Substitutions in a nanobody against a type 11 methyltransferase

The target was methyltransferase type 11 from Pseudomonadota, possibly a single domain of it.

Target sequence: MPNMEIPRASLAGQQVFPFSPRDSGYHETIDGRLNAICNVCGTRGDIVGFREDDQRESGFCTACGSFCRQRQMMKVFRALTGQSESGPLDFPELFTVYNTESRRAVHDLLSRLPGYVCSEYFGPDIPSGPHVGAVRHEDLQHLSLPSSAFDIVMSSDVFEHIPDPYAAHREVFRVLKPGGRHIFTLPYHVGEALDDVRAFAAGGHVTYLKEKIFHGDPVRPDEGVLVWTIPGLQMFVKLAEIGFRPAMYHLHDPQHAIIGPWSLVFVAEKPR

Starting nanobody, numbered sequentially: EVQLVESGGGLVQAGGSLRLSCVASGITLGSHANAWYRQPPGNERDWVATIVDDDTYYADSVKGRFTVSRDNAKNTLYLQMNSLEPEDTATYYCWDGKNYIWGQGTLVTVSS

This is the structural model for those sequences.
Amino acid sequence: MPNMEIPRASLAGQQVFPFSPRDSGYHETIDGRLNAICNVCGTRGDIVGFREDDQRESGFCTACGSFCRQRQMMKVFRALTGQSESGPLDFPELFTVYNTESRRAVHDLLSRLPGYVCSEYFGPDIPSGPHVGAVRHEDLQHLSLPSSAFDIVMSSDVFEHIPDPYAAHREVFRVLKPGGRHIFTLPYHVGEALDDVRAFAAGGHVTYLKEKIFHGDPVRPDEGVLVWTIPGLQMFVKLAEIGFRPAMYHLHDPQHAIIGPWSLVFVAEKPR
Amino acid sequence: EVQLVESGGGLVQAGGSLRLSCVASGITLGSHANAWYRQPPGNERDWVATIVDDDTYYADSVKGRFTVSRDNAKNTLYLQMNSLEPEDTATYYCWDGKNYIWGQGTLVTVSS
Repeated sequence: MPNMEIPRASLAGQQVFPFSPRDSGYHETIDGRLNAICNVCGTRGDIVGFREDDQRESGFCTACGSFCRQRQMMKVFRALTGQSESGPLDFPELFTVYNTESRRAVHDLLSRLPGYVCSEYFGPDIPSGPHVGAVRHEDLQHLSLPSSAFDIVMSSDVFEHIPDPYAAHREVFRVLKPGGRHIFTLPYHVGEALDDVRAFAAGGHVTYLKEKIFHGDPVRPDEGVLVWTIPGLQMFVKLAEIGFRPAMYHLHDPQHAIIGPWSLVFVAEKPR
Repeated sequence: EVQLVESGGGLVQAGGSLRLSCVASGITLGSHANAWYRQPPGNERDWVATIVDDDTYYADSVKGRFTVSRDNAKNTLYLQMNSLEPEDTATYYCWDGKNYIWGQGTLVTVSS
């Protein structure tokens, strides 16, 4: 009965070519507010606190706390898995998801699924698999998770922080079932042919090629995390070499408070 | 240790005022949204107020009576509650959106 009144999620018309996506995603808000249906929790109400210069990282659902990038991730998840735009998730058979975070609104929603696994990265001195407190530790470059285990892998602004991101993409390819998908976001250099490699690791040493950039880290808030790579078009070539079918979506859906320039979500599909 | 600790709750007569404080440790407030929520006895948690940078947002039921603010130097979020009504009786929770962390809550009781 909940699904009878809620349309199925759709990405029709939102796939873009990686080389030259047009950005027309800005949406005017009224004093940083937008009345919308949150597609994470399904609540209709005010989304507050949109920053005009960073809509992607702002605009908070007053019911579940989701911000725009999380709603973007869930729009793609819902569309690719045949779910409603904003209703309860309904999988008649076991559906397996590996999410590379252990908190926030997307985690809270997806953790209700019986096939859900999540993790955090707690530093380079811990091998993948053990728990740090109640949270599983995984280094995406060397996953402890089994091959062909997951229908969906999700990561949101994680891969730019991985020293060898394509080793991590190969591990994601390994743990995905045939036909499974990696849904992810990261900073992406639109219009650039090559990855912007800012650091690399070899022989236990880090070499910095460019000025260091750090992002916040929920599990290590005082340290921050280094940005190693900001990809360009080259990422799609490398994903294809691994065996993925990659795609990019430019999202604009103000009815679900999905707005802002460069609202990009990437999907890498493991063929059947 | 990462935590948010609320204080300033208590018993107050209708029409009175209280100021709630939320001190953060192990994290820094102000880089994302910070908010107050409340849970009336036997009811669901309701949104009260949010601050993002210097911009503030309020639920309709508290607009004009409550003021959210943040002192970044003290790493503290505040809720000034004026013209309190019995319907404001609830446990008040502090929330940090960057780390998605809740405090343990502070009880406010408004007597008629």

Every structure and binding effect described here was predicted by computation, not measured.

With Asp53Gln, the nanobody's predicted association with the target held at the level of the starting design, which remained the baseline. In CDR2, Asp53 had formed a salt bridge with target Arg51, and the neutral glutamine lay against that arginine instead. The charge therefore seemed dispensable when other contact replaced it.

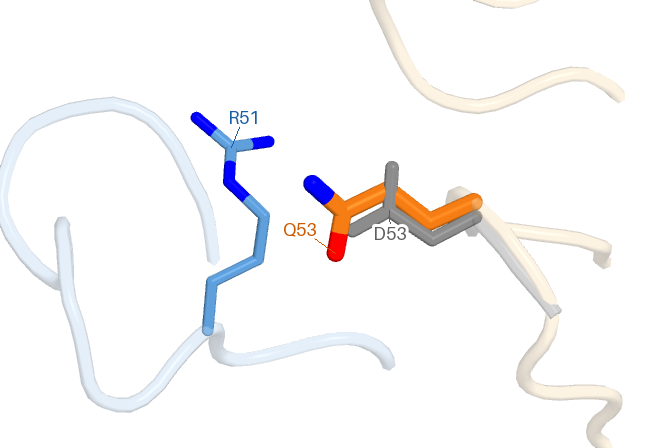
Asp53Gln beside target Arg51, with the old side chain gray, the new one orange and target residues blue. Only one of the repeated predictions is pictured each time, with dashes for its possible hydrogen bonds; the text goes by what most predictions agree on, which may be fewer bonds.

Following Ser31Glu + Val52His + Tyr57Asn, the target was predicted to be bound far more weakly than by the baseline. The backbone of Ser31 in CDR1 had hydrogen-bonded to target Arg51. In CDR2, Val52 had rested on target Gly49, Arg51 and Phe60, and Tyr57 on a neighbouring patch. The candidate could not be placed reliably, and no single substitution could be blamed.

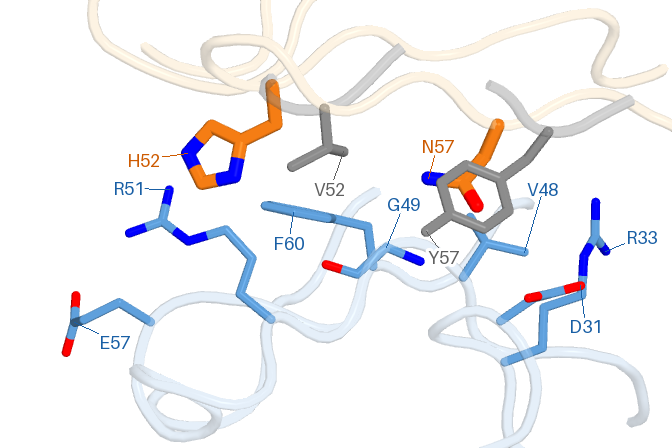
Tyr57Asn and Val52His near target Asp31, Arg33, Val48, Arg51 and Phe60.

For the Tyr57Asn variant alone, computed binding strength shrank sharply. The tyrosine had covered target Gly32, Arg33, Val48 and Gly49 while hydrogen-bonding to the backbone of target Asp31. With asparagine, no dependable binding position emerged. This short, polar side chain probably could neither cover the patch nor reach the backbone.

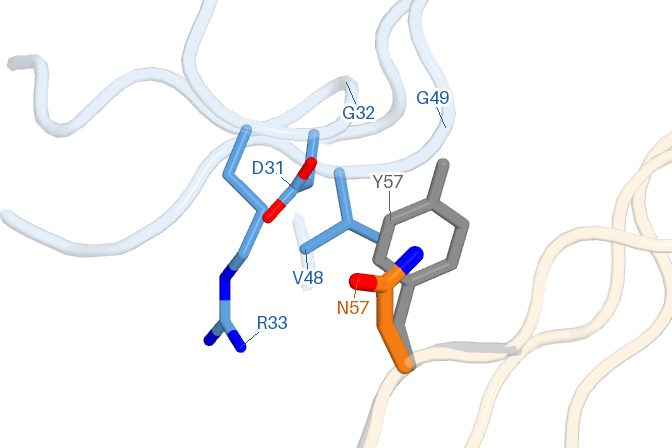
Tyr57Asn overlaid on the earlier pose, with target Asp31, Gly32, Arg33, Val48 and Gly49.

With Tyr57Val, the modelled association deteriorated, though less severely. The binding position was again uncertain. Valine offered a nonpolar surface for target Val48 but lacked the tyrosine's ring and hydroxyl, suggesting that hydrophobicity alone was insufficient.

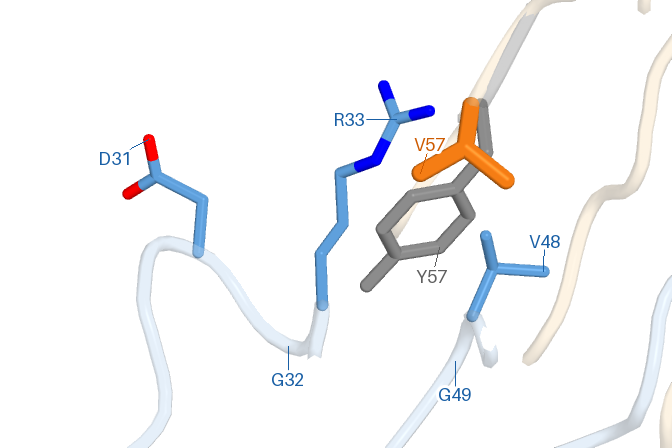
Tyr57Val overlaid on the earlier pose, with target Asp31, Gly32, Arg33, Val48 and Gly49.

Following Gly26Thr + Tyr58His + Tyr100Arg, predicted binding fell below the baseline. In CDR3, Tyr100 had lain against target Arg104 and hydrogen-bonded to target Asp108 and the Cys64 backbone. The nanobody now sat differently, with Arg100 only grazing target Cys41, Thr43 and Arg112. Binder positions 26 and 58 lost their already faint contacts. Losing the tyrosine's interactions was a plausible cause, but was not tested separately.

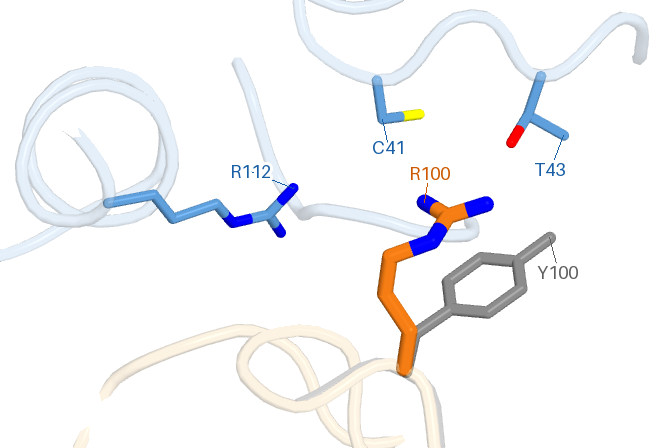
Tyr100Arg near target Cys41, Thr43 and Arg112, with the old binder overlaid on the new pose.

For the Ile27Val + Asn99Arg + Tyr100Ile variant, expected binding strength dropped steeply, and no reliable complex formed. Ile27 in CDR1 had rested on target Pro221, and Asn99 in CDR3 had brushed target Arg103, Arg104, Pro218 and Pro221. Isoleucine could not reproduce Tyr100's hydrogen bonds, and Arg99 may have been repelled by the target arginines.

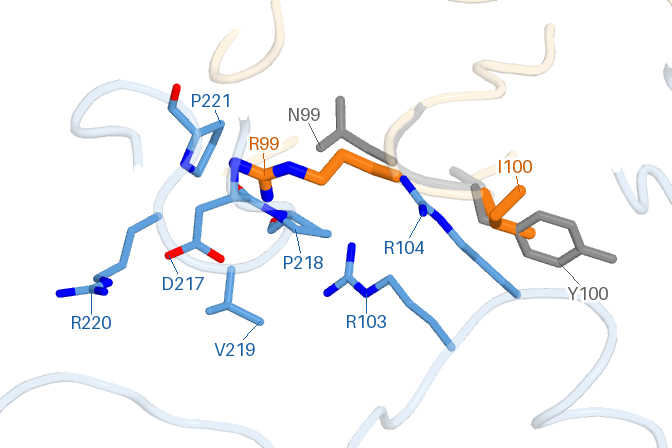
Tyr100Ile and Asn99Arg overlaid on the earlier pose, near target Arg103, Arg104, Pro218 and Pro221.

With Trp95Tyr, the computed association was essentially unchanged, and the baseline stayed. Trp95 in CDR3 had lain on target Gly65, whereas the tyrosine met target Ala63 in an altered binding position. A smaller aromatic ring seemed tolerable, although the shift complicated the comparison.

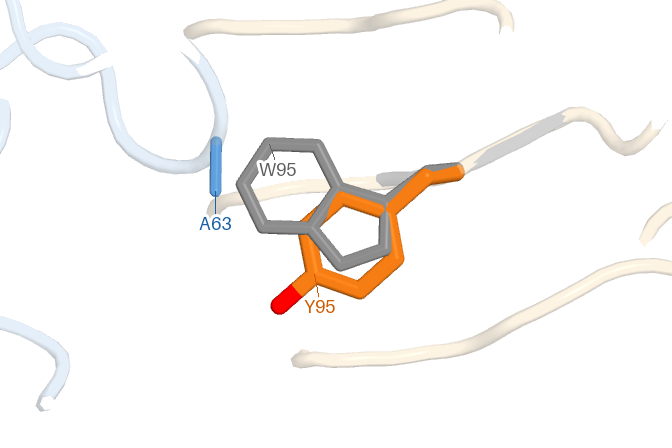
Trp95Tyr beside target Ala63, with the old binder overlaid on the new pose.

Following Ala33Leu + Tyr57Phe + Tyr100Ile, predicted binding was far poorer, with no trustworthy placement. Ala33 in CDR1 had sat against target Phe60, where leucine may have been too bulky. Both tyrosine substitutions also removed hydroxyls that had bonded to the target, so the cost of each change remained unknown.

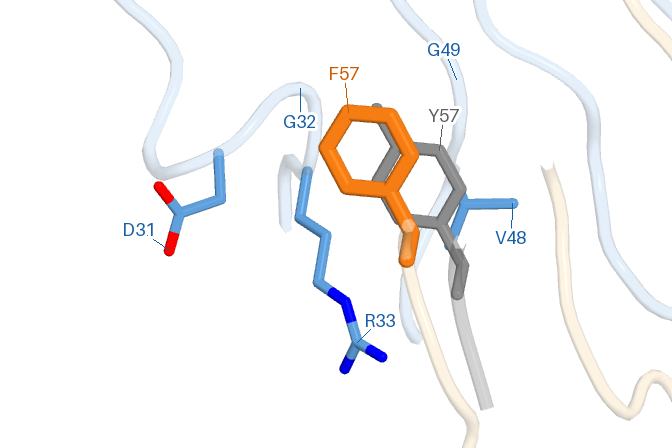
Tyr57Phe with target Asp31, Gly32, Arg33, Val48 and Gly49.

For the Ala33Met + Tyr58Trp + Tyr100Phe variant, modelled binding strength also fell greatly, and the binding position was unresolved. The candidate enlarged the side chain facing target Phe60, enlarged another that had skimmed target Arg33, and removed Tyr100's hydroxyl. Crowding, lost hydrogen bonding or both could have been responsible.

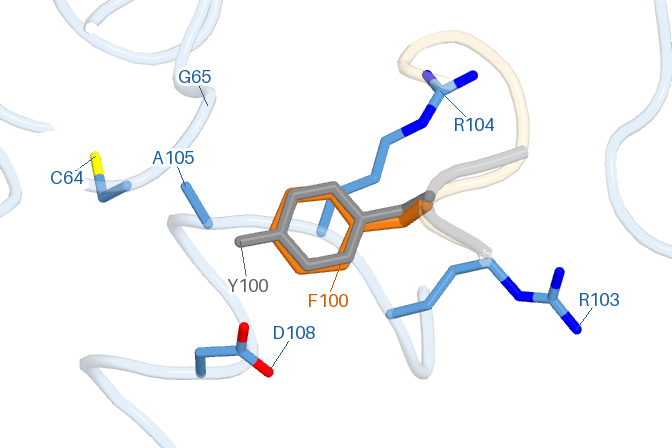
Tyr100Phe overlaid on the earlier pose, near target Cys64, Arg104 and Asp108.

With Gly97Trp, the predicted association held, and the substitution was not kept. Gly97 in CDR3 had scarcely met target Arg104. In a different binding position, the tryptophan lay against target Val40, Cys41, Cys64, Asp108 and Leu109, and its backbone hydrogen-bonded to target Arg112. The rearrangement may have offset the benefit of this added contact.

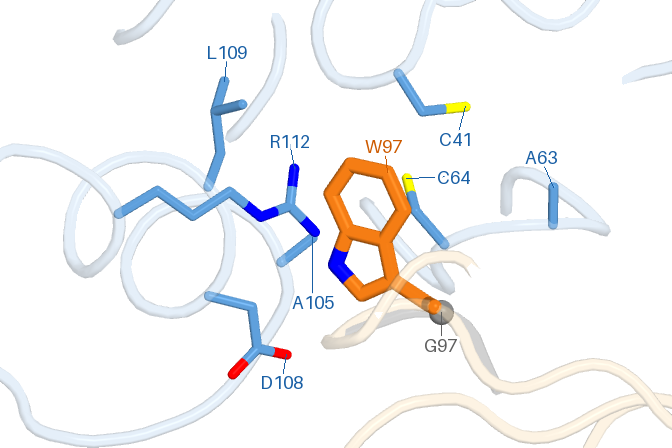
Gly97Trp near target Cys41, Cys64, Asp108, Leu109 and Arg112, with the old binder overlaid on the new pose.

Following Val52Glu, the target was expected to be bound much more weakly, and the candidate found no convincing position. Valine had fitted against target Gly49, Arg51 and Phe60. Although glutamate might have paired with the arginine, the result suggested that this snug site suited a compact, nonpolar group better than a partly buried charge.

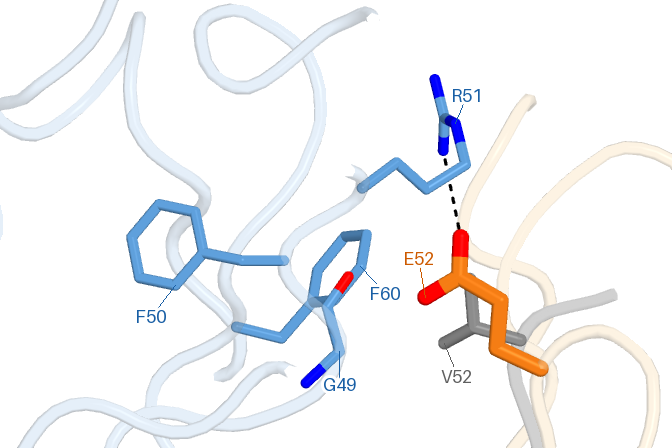
Val52Glu with target Gly49, Phe50, Arg51 and Phe60.

For the Gly26Ala + Ile27Leu + His32Tyr variant, predicted binding strength grew, and all three CDR1 substitutions entered the baseline. Tyr32 kept the histidine's contact with target Phe60 and Phe67 and added a hydrogen bond to target Glu57. Ala26 only brushed target Pro221, while Leu27 lost the isoleucine's contact with it. The tyrosine's longer reach seemed the likeliest explanation, but no candidate isolated it.

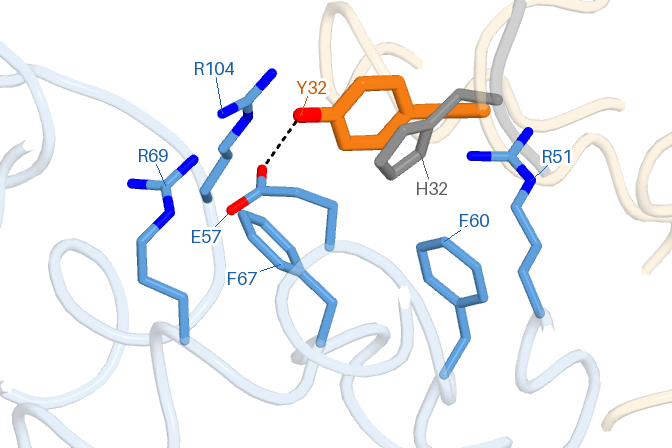
His32Tyr near target Glu57, Phe60, Phe67 and Arg69.

With Lys98Phe, the modelled association improved, and this candidate became the baseline. The CDR3 residue kept its backbone hydrogen bond to target Arg104, while the new ring settled against the target loop at Gly216, Asp217 and Pro218. Aromatic rings stack well on proline, and removing a positive charge near Arg104 may also have helped. Elsewhere, binder Lys63 no longer lay close to the like-charged target Arg33.

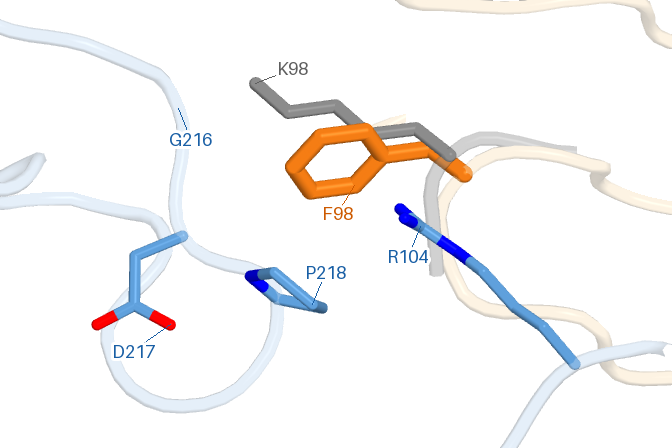
Lys98Phe with target Arg104, Gly216, Asp217 and Pro218.

Following Tyr32Glu + Tyr57Thr + Asn99Val, computed binding fell far below the new baseline. Glu32 formed a salt bridge with target Arg104 but gave up target Glu57, Phe60 and Phe67. Thr57 touched target Arg33 and Val48 but no longer covered Gly32 or Gly49. Val99 retained a backbone hydrogen bond to target Arg103 and met Pro218, while binder Thr28 and Tyr100 gained contact with target Pro221 and Gly65, respectively. These gains apparently could not replace the two aromatic rings.

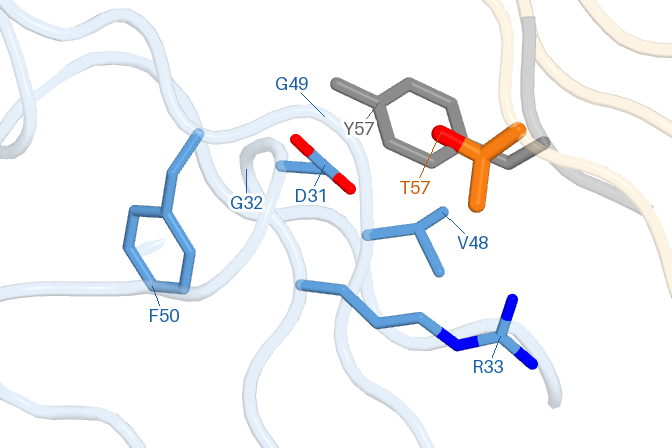
Tyr57Thr near target Gly32, Arg33, Val48 and Gly49.

For the Ser31Gly variant, expected binding strength rose, and the substitution was carried forward. In the baseline, Ser31 had been making only slight contact with target Arg51. Glycine restored the backbone hydrogen bond seen in the starting design, perhaps because its flexibility let CDR1 turn toward the arginine.

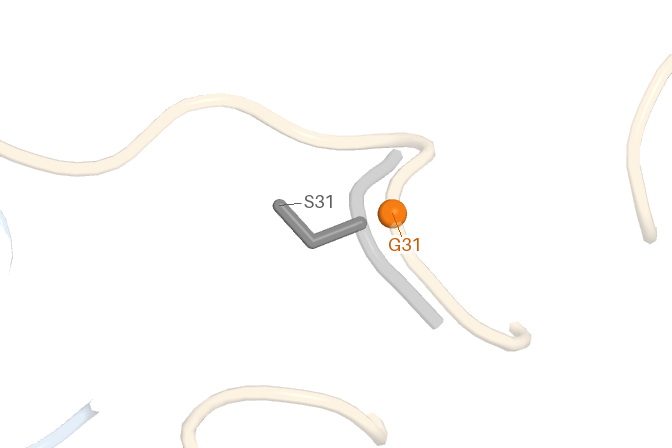
Ser31Gly, with no target residue close enough to be drawn.

With Gly30Ala + Asp53Thr + Tyr100Phe, the predicted association deteriorated greatly. Binder positions 30 and 53 both lost touch with target Arg51, breaking the salt bridge. Phe100 lay on target Gly65 and Arg104 but no longer hydrogen-bonded to Cys64 or Asp108. The bonds from Gly31 to target Arg51 and from Tyr32 to target Glu57 also vanished, and binder Lys63 again approached target Arg33. The disruption spanned all three CDRs and could not be assigned to one substitution.

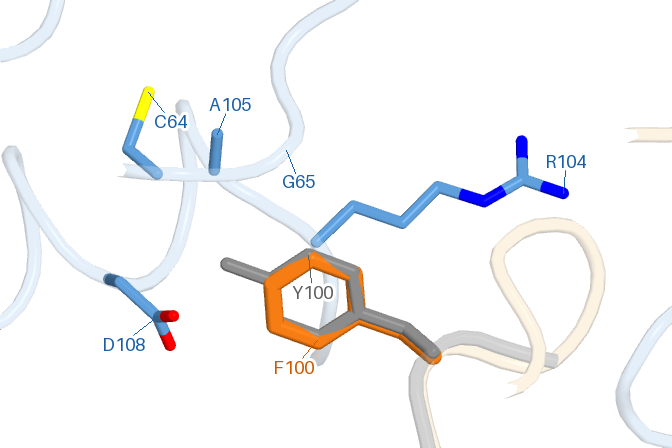
Tyr100Phe near target Cys64, Gly65, Arg104 and Asp108.

Following Tyr57Ile, modelled binding was far weaker than the baseline's, and the placement became unreliable. Like valine, isoleucine offered neither a flat ring for the target patch from Gly32 to Gly49 nor a hydroxyl for the Asp31 backbone, which probably explained the loss.

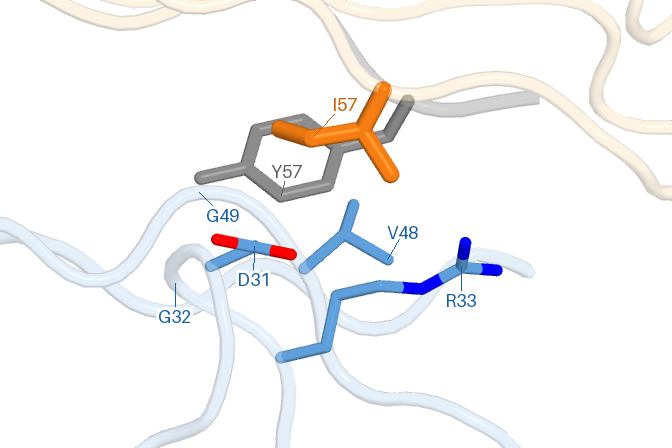
Tyr57Ile with target Asp31, Gly32, Arg33, Val48 and Gly49.

The best design carried Gly26Ala + Ile27Leu + Ser31Gly + His32Tyr + Lys98Phe. It was predicted to bind far better than the starting nanobody, with a confidently modelled interface in which Tyr32 also hydrogen-bonded to target Arg69.

Final sequence: EVQLVESGGGLVQAGGSLRLSCVASALTLGGYANAWYRQPPGNERDWVATIVDDDTYYADSVKGRFTVSRDNAKNTLYLQMNSLEPEDTATYYCWDGFNYIWGQGTLVTVSS

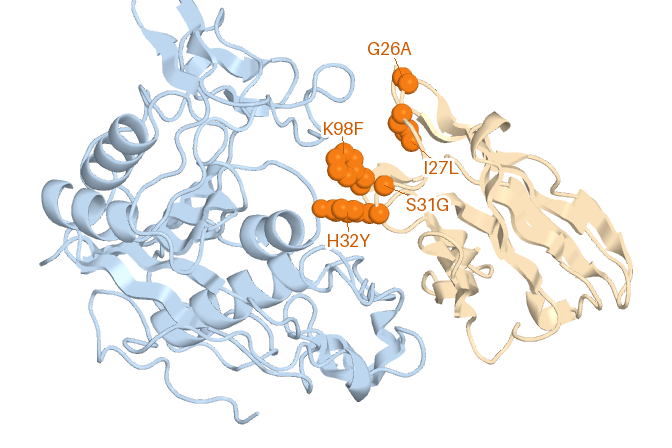
The final complex, with the target pale blue, the binder pale orange and side chains that differ from the start as orange spheres.

Overall, the predictions favored aromatic side chains that covered target surface, especially tyrosines that also reached a polar partner. The clearest case was binder Tyr57, over target Val48 and Gly49, where every replacement tried alone weakened predicted binding. Phe98 against target Pro218 also had direct support. Tyr32 on target Phe60 and Phe67, and Tyr100 bonded to target Cys64 and Asp108, were supported only by combined substitutions.

Near target Arg51 and Phe60, the predictions favored small residues at binder positions 31 and 52, namely glycine and valine, and probably alanine at 33. Binder position 53 accepted aspartate or glutamine, and 95 accepted tryptophan or tyrosine. Framework Tyr37 and Trp47, both contacting target Thr62, were never varied. The changes to avoid were a nonaromatic residue at binder position 57 and glutamate at 52 and, less certainly, bulk at 33 or loss of the tyrosine at 32 or 100.